Mutating a minibinder against ApaG

The target was the Co2+/Mg2+ efflux protein ApaG from a Planctomycetota bacterium.

Target sequence: MLPFAMNSLTQPAATALSQHASETVTEGIRILVEPTYLALKSKPALGHWVFGYRVTITNESVDEVRLTARQWTIVDADGDVDSVSGEGVVGQQPVLRSGESFVYSSFAQLETSWGTMEGAFAFERLDGATLRAAINRFYLVSA

Starting binder sequence: MRRVIVVEVVYNSKEKRFYIDVHLKDGDVLKATMNGEEILDVPIDEDYVLFINVEGDELEISLKR

Every structure and every effect on binding described here was predicted by computation, not measured.

Trial 1 made Val7→Met and Glu8→Arg in the first strand of the starting binder, the initial baseline. Val7 had packed against target Phe107 and hydrogen-bonded to it backbone to backbone, while Glu8 had formed a salt bridge with target Arg70. Together the mutations were predicted to strongly disfavor binding. No reliable bound arrangement emerged. Repulsion between two arginines was a plausible cause, although the longer methionine could have contributed.

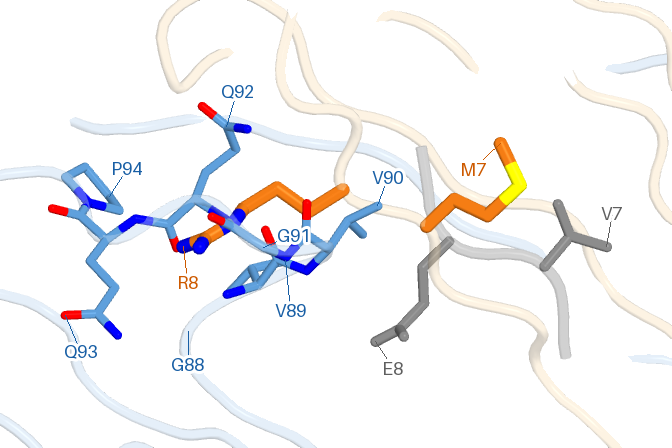
Glu8→Arg and Val7→Met laid onto the baseline pose near target Val89, Val90 and Gln92, with old side chains gray, new ones orange and target residues blue. In every panel, a dashed line is a polar contact in that particular model; the text follows the consensus of the predictions, so the two can differ.

Trial 2 introduced Val42→Gln and Phe51→Val in the binder's fourth and fifth strands, where neither residue had steadily touched the target. Predicted affinity fell sharply relative to the baseline, and the variant could not be placed with confidence. Lost contacts could not explain this; making one hydrophobic side chain polar and shrinking another may have weakened the binder's own core.

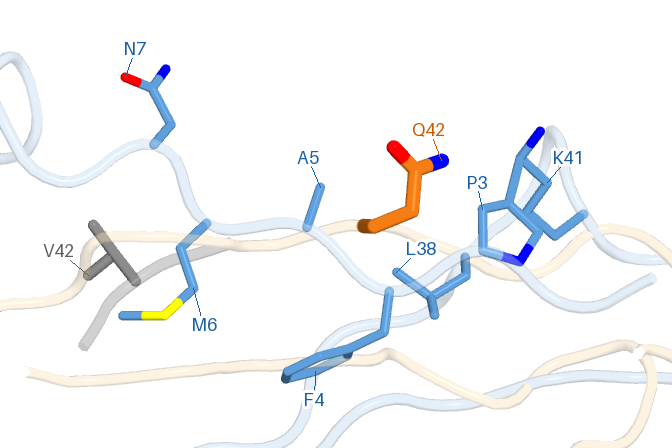
Val42→Gln laid onto the baseline pose near target Phe4, Met6, Leu38 and Lys41.

Trial 3 combined Glu46→Ala in a binder loop with Asp57→Glu in the sixth strand. Neither position had a lasting target contact. By the model's reckoning, the variant was a stronger binder, and it became the baseline. The new residues made no steady contact either, but the binder shifted on the target. That repositioning may have helped, though neither mutation could be credited alone.

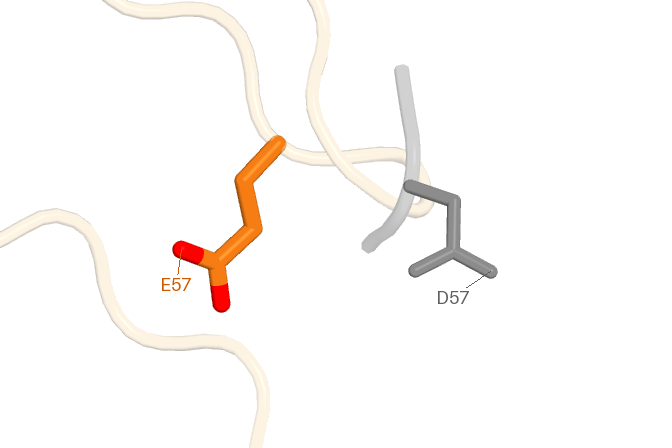
Asp57→Glu, with the old binder laid onto the new pose and no target residue close enough to draw.

Trial 4 tested Ile20→Tyr and Lys25→Tyr. Binder Ile20, in the second strand, had only grazed target Val90, whereas the loop residue Lys25 had formed salt bridges with target Asp80 and Asp82. The computed verdict was that the pair greatly destabilized binding. There was no trustworthy pose to inspect. Tyrosine could not supply the positive charge that suited the two aspartates, and a bulky ring at position 20 may also have strained the fold.

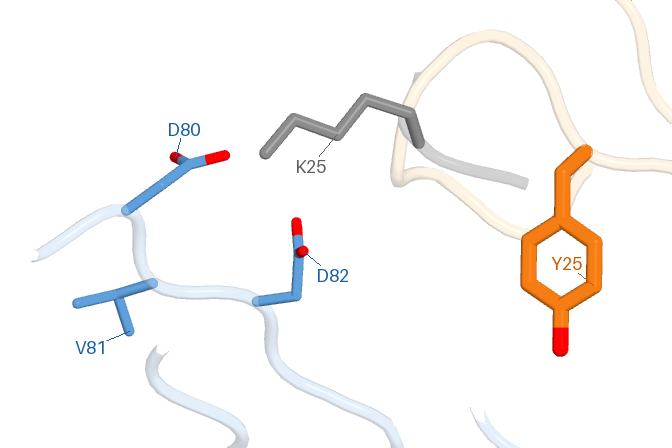
Lys25→Tyr laid onto the baseline pose beside target Asp80, Val81 and Asp82.

Trial 5 made Val4→His and Asn12→Ser. The backbone of binder Val4, in a loop, had hydrogen-bonded to target Gln109, and Asn12, in the first strand, to target Gln92. With these mutations, the modelled complex seemed far more loosely bound, and its geometry was uncertain. Serine may have been too short to reach Gln92, or histidine may have disturbed the approach to the strand.

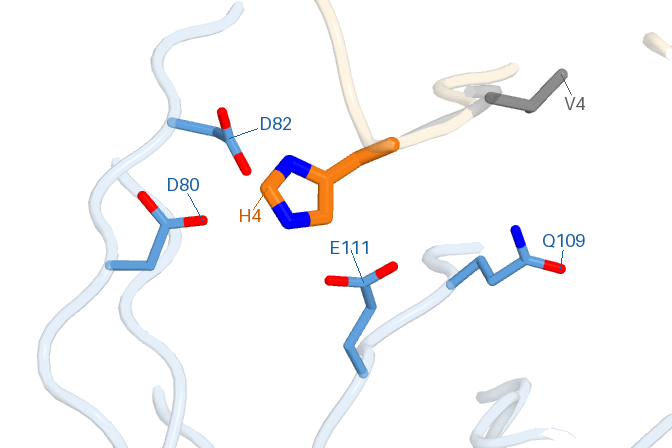
Val4→His laid onto the baseline pose near target Asp80, Asp82, Gln109 and Glu111.

Trial 6 placed Asn53→Arg and Glu60→Arg in the binder's fifth and sixth strands. Asn53 had no regular target partner, but Glu60 lay against target Lys41 in a salt bridge. The prediction was of a poorer binder than the baseline. Arg53 found no steady partner and Arg60 merely brushed target Thr10. Reversing the charge beside Lys41 probably cost more than was recovered by a new salt bridge between binder Arg3 and target Asp82.

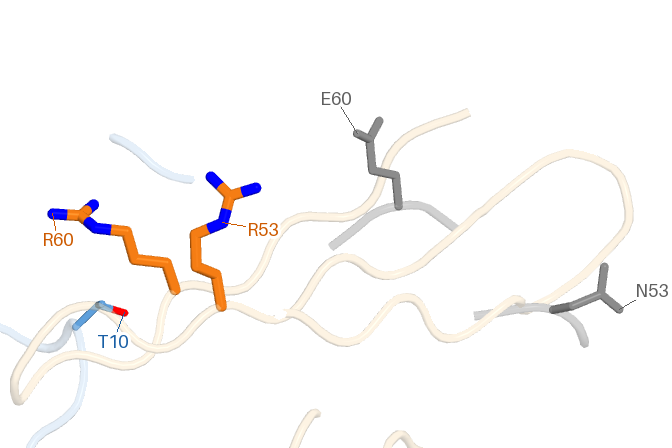
Glu60→Arg and Asn53→Arg with target Thr10, the old binder laid onto the new pose.

Trial 7 paired Val9→Gly with Ile61→Val. Binder Val9 had shared a backbone hydrogen bond with target Ser105, and Ile61, in the sixth strand, had rested on target Phe107. These mutations in the binding region were predicted to disfavor binding heavily, leaving no dependable pose. Glycine can make the same backbone bond, but its flexibility may have loosened the strand, while valine offered Phe107 less surface.

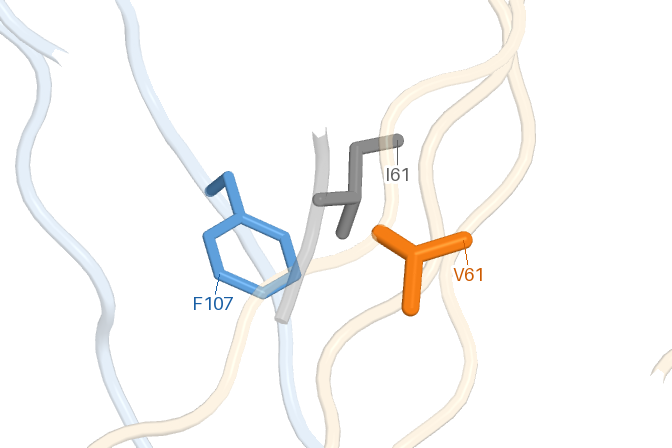
Ile61→Val laid onto the baseline pose beside target Phe107.

Trial 8 introduced Glu8→Tyr and Leu59→Met. Binder Glu8 had paired with target Arg70, and Leu59, in the sixth strand, had lightly touched target Gln109. Computed affinity dropped far below the baseline's, and the new contacts could not be read reliably. Since tyrosine is neutral, the result suggested that losing the negative charge might be harmful even without reversing it, though ring size and Met59 remained possible causes.

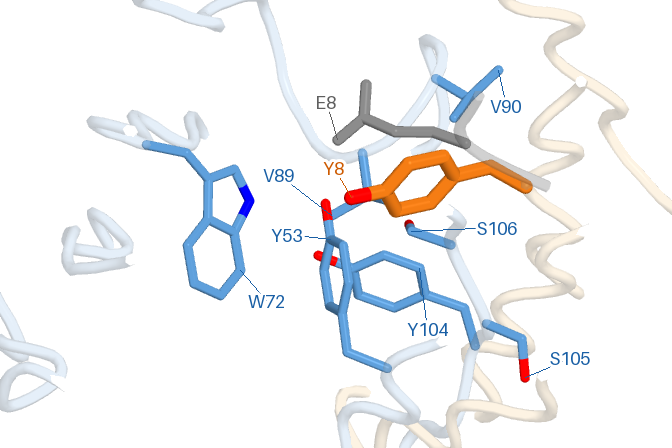
Glu8→Tyr laid onto the baseline pose among target Tyr53, Trp72, Val90 and Tyr104.

Trial 9 made Val10→Met and Ser62→Tyr. Binder Val10, in the first strand, had nestled among target Val89, Val90, Gln92, Phe102 and Tyr104; Ser62, in the sixth, had skimmed target Lys41 and Phe107. The model judged the variant a weaker binder than the baseline. Met10 kept its neighbors except Tyr104, Tyr62 leaned on Lys41, and binder Asp21 lost its salt bridge to target Arg70. Compact valine perhaps fitted this largely hydrophobic patch better than a long, flexible chain.

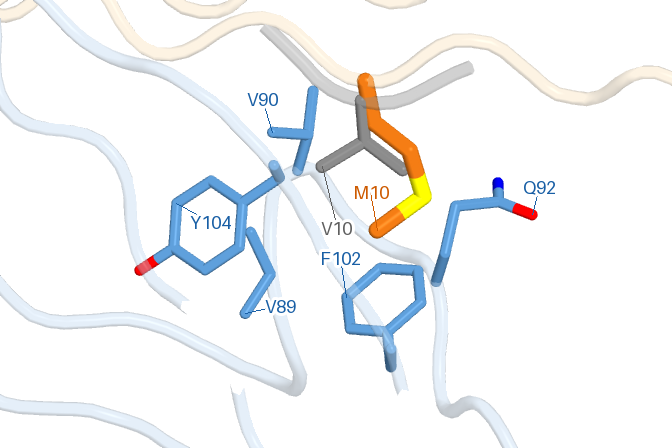
Val10→Met among target Val89, Val90, Gln92, Phe102 and Tyr104.

Trial 10 tested Glu8→Ile and Ile61→Leu, altering binder residues that had engaged target Arg70 and Phe107, respectively. The change was computed to be severely destabilizing for binding, and no convincing complex formed. Isoleucine generally suits strands but cannot make a salt bridge, so the missing charge was again a likely reason. The effect of leucine's different branching could not be separated from it.

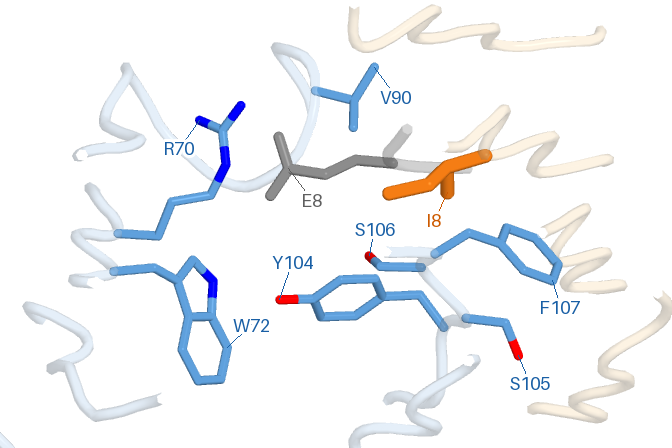
Glu8→Ile laid onto the baseline pose near target Arg70, Trp72, Val90 and Ser106.

Trial 11 combined Ile5→Met with Leu59→Thr. Binder Ile5, in the first strand, had lain against target Asp82 and paired its backbone with target Gln109, which Leu59 just reached. With both mutations, the predicted complex seemed more loosely bound. Met5 preserved both interactions, Thr59 had no steady contact, and the pose shifted. The contacts explained little, but polar threonine may have supported the binder's packing less well than leucine.

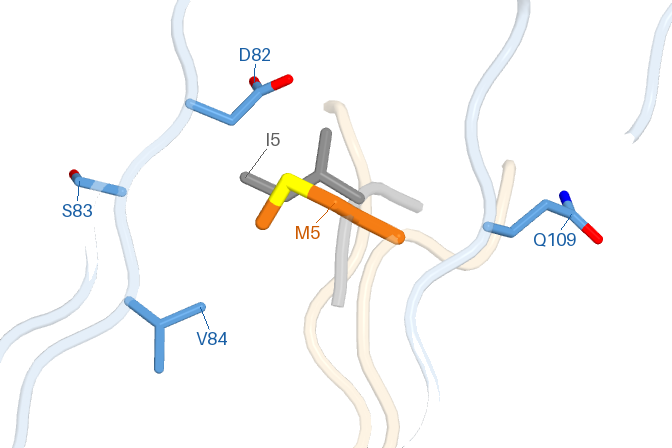
Ile5→Met beside target Asp82, Ser83, Val84 and Gln109.

Trial 12 made Glu8→Val and Ile20→Met, replacing a binder residue bridged to target Arg70 and one in marginal contact with target Val90. Expected affinity fell steeply from the baseline, with no credible pose. Arginine, tyrosine, isoleucine and valine at position 8 had now all accompanied large losses. Each came with a second mutation, but the absent carboxylate was the simplest shared explanation.

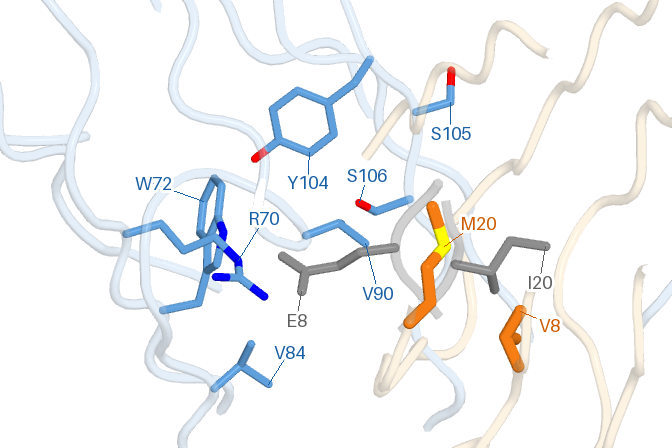
Glu8→Val and Ile20→Met laid onto the baseline pose near target Arg70, Trp72, Val84 and Val90.

Trial 13 introduced Val7→Ile and Ile61→Ser at two binder positions that had both packed against target Phe107. By the model's estimate, the variant bound more weakly than the baseline. Ile7 retained the packing and the backbone hydrogen bond, whereas Ser61 made no lasting contact and the binder moved. Reduced hydrophobic cover for the aromatic ring was a reasonable explanation, although the extra bulk at position 7 could also have mattered.

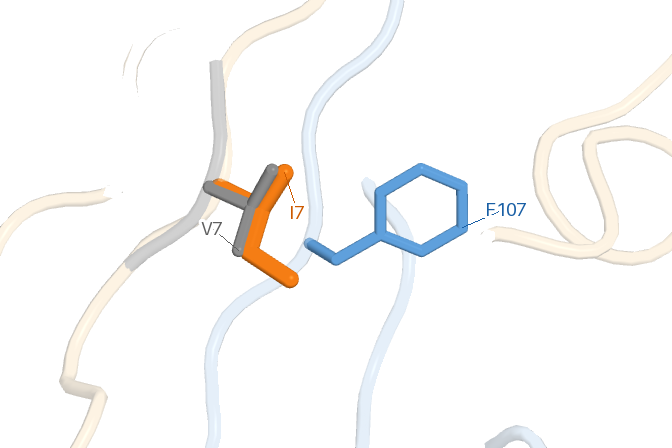
Val7→Ile beside target Phe107.

Trial 14 placed Pro43→Asp and Ile52→Thr in the binder's fourth and fifth strands, at positions with no consistent target contact. The prediction was of a far better binder, and both mutations were carried into the new baseline. Neither new residue steadily touched the target, but the pose shifted. Binder Glu8 gained packing against target Val90 and Ser106, and binder Asp41 formed a salt bridge with target Lys41. Meanwhile binder Val9 lost its backbone bond to target Ser105, and binder Ile61 its packing on target Phe107. Removing proline, which restricts the backbone and lacks an amide hydrogen, may have let the fourth strand settle differently, but the threonine's share was unknown.

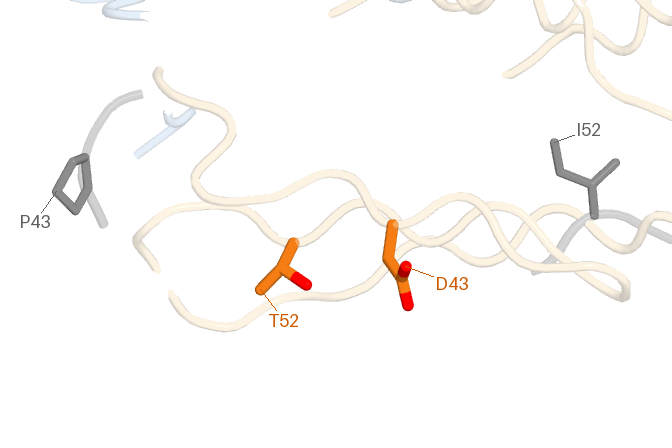
Pro43→Asp and Ile52→Thr, with the old binder laid onto the new pose and no target residue close enough to draw.

Trial 15 tested Asn12→Pro and Asn35→Asp. Binder Asn12 had hydrogen-bonded to target Gln92, while Asn35, in the third strand, had no stable target partner. The pair was predicted to strongly disfavor binding, and the binder's placement became uncertain. Proline lacked the side-chain amide and probably distorted the first strand. As with serine earlier, losing the link to Gln92 may have contributed.

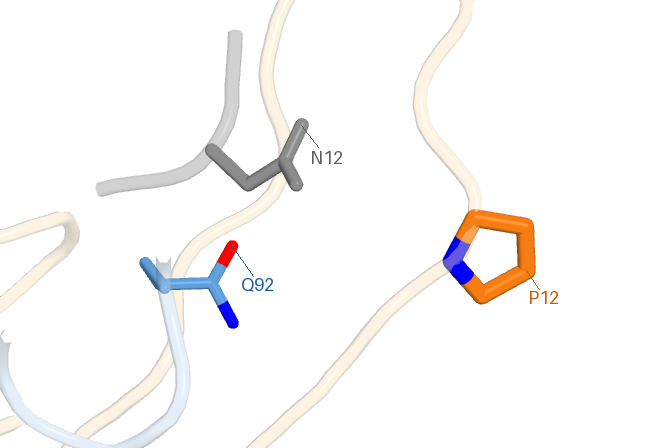
Asn12→Pro laid onto the baseline pose beside target Gln92.

Trial 16 made Ile5→Leu and Ile39→Leu. Binder Ile5 had contacted target Asp82 and the backbone of Gln109; Ile39, in a loop, had no persistent contact. Predicted affinity stayed about level, and the baseline was retained. Leu5 kept both interactions and reached target Ile74, Leu39 met target Leu9, and binder Lys25 lost its salt bridge to target Asp80. The added hydrophobic packing may have roughly offset that loss.

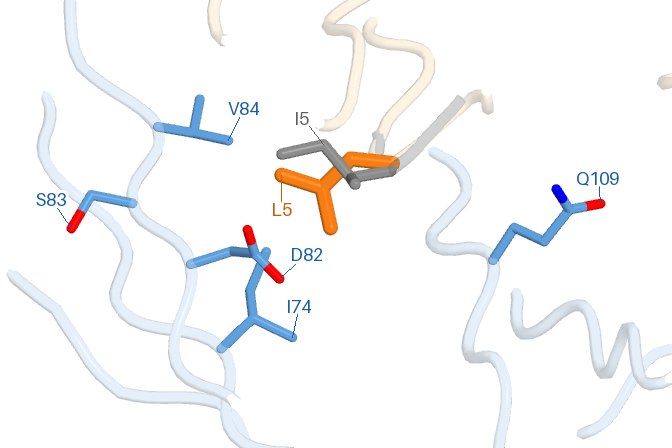
Ile5→Leu near target Ile74, Asp82, Val84 and Gln109.

Trial 17 combined Asp21→Lys with Lys25→Leu. Binder Asp21, in the second strand, had bridged to target Arg70 and touched Val90, while binder Lys25 had paired with target Asp80 and Asp82. The model rated the variant a weaker binder than the baseline. Lys21 still touched Val90 but put a positive charge near Arg70, and Leu25 scarcely reached Asp82. Binder His23 gained a hydrogen bond to Arg70, while binder Val4 lost its bond to target Gln109. Poorer charge matching at both sites was the likely cause.

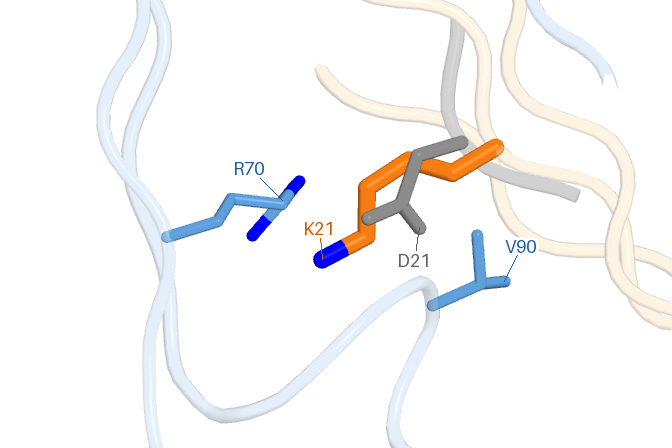
Asp21→Lys beside target Arg70 and Val90.

Trial 18 introduced Phe18→Tyr and Asn35→Asp in the binder's second and third strands, where neither residue had a steady target contact. The variant was predicted to be about on par with the baseline, which was kept. Neither replacement engaged the target. The apparent tolerance of Asp35 suggested that proline had been the main problem in trial 15.

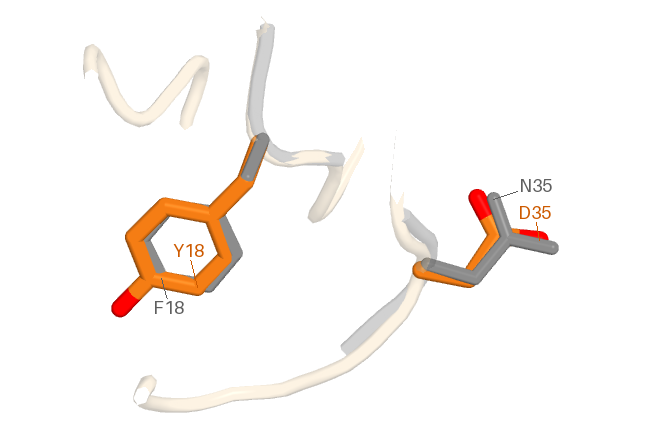
Phe18→Tyr and Asn35→Asp, with no target residue close enough to draw.

The best design was that of trial 14, carrying Pro43→Asp, Glu46→Ala, Ile52→Thr and Asp57→Glu. It was predicted to bind far better than the starting design, through a confidently modelled interface.

Final binder sequence: MRRVIVVEVVYNSKEKRFYIDVHLKDGDVLKATMNGEEILDVDIDADYVLFTNVEGEELEISLKR

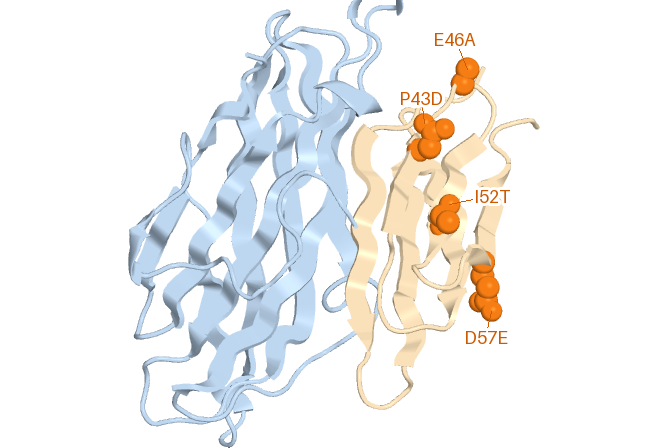
The whole final complex, with the target pale blue, the binder pale orange and side chains that differ from the start as orange spheres.

Overall, the predictions favored a binder whose first strand ran along a target strand, with backbone hydrogen bonds from binder Val4 and Ile5 to target Gln109, Val7 to Phe107, and Val9 to Ser106. Compact hydrophobic side chains supplied the packing: binder Val6 against target Ile74, Val84 and Ala108, binder Val7 and Val42 against target Phe107, and binder Val10 in the patch around target Val90 and Tyr104. Position 5 accepted leucine as well as isoleucine. Binder Tyr19 and His23, never varied, covered target Val90 and Val84.

They also favored complementary polar partners: acidic binder residues at position 21 and especially 8 for target Arg70, binder Lys25 for target Asp80 and Asp82, and binder Asn12 for target Gln92. Binder Arg3, Asp41 and Asp45 added salt bridges to target Glu111, Lys41 and Lys43, respectively. Because mutations came in pairs, single-position preferences remained inferences. The gains came from positions without steady target contact, alongside shifts in pose. The predictions thus favored exploring such positions while avoiding lost or reversed interface charges, glycine or proline in the first strand, and smaller or polar replacements for hydrophobic binder residues such as Val42, Phe51 and Ile61.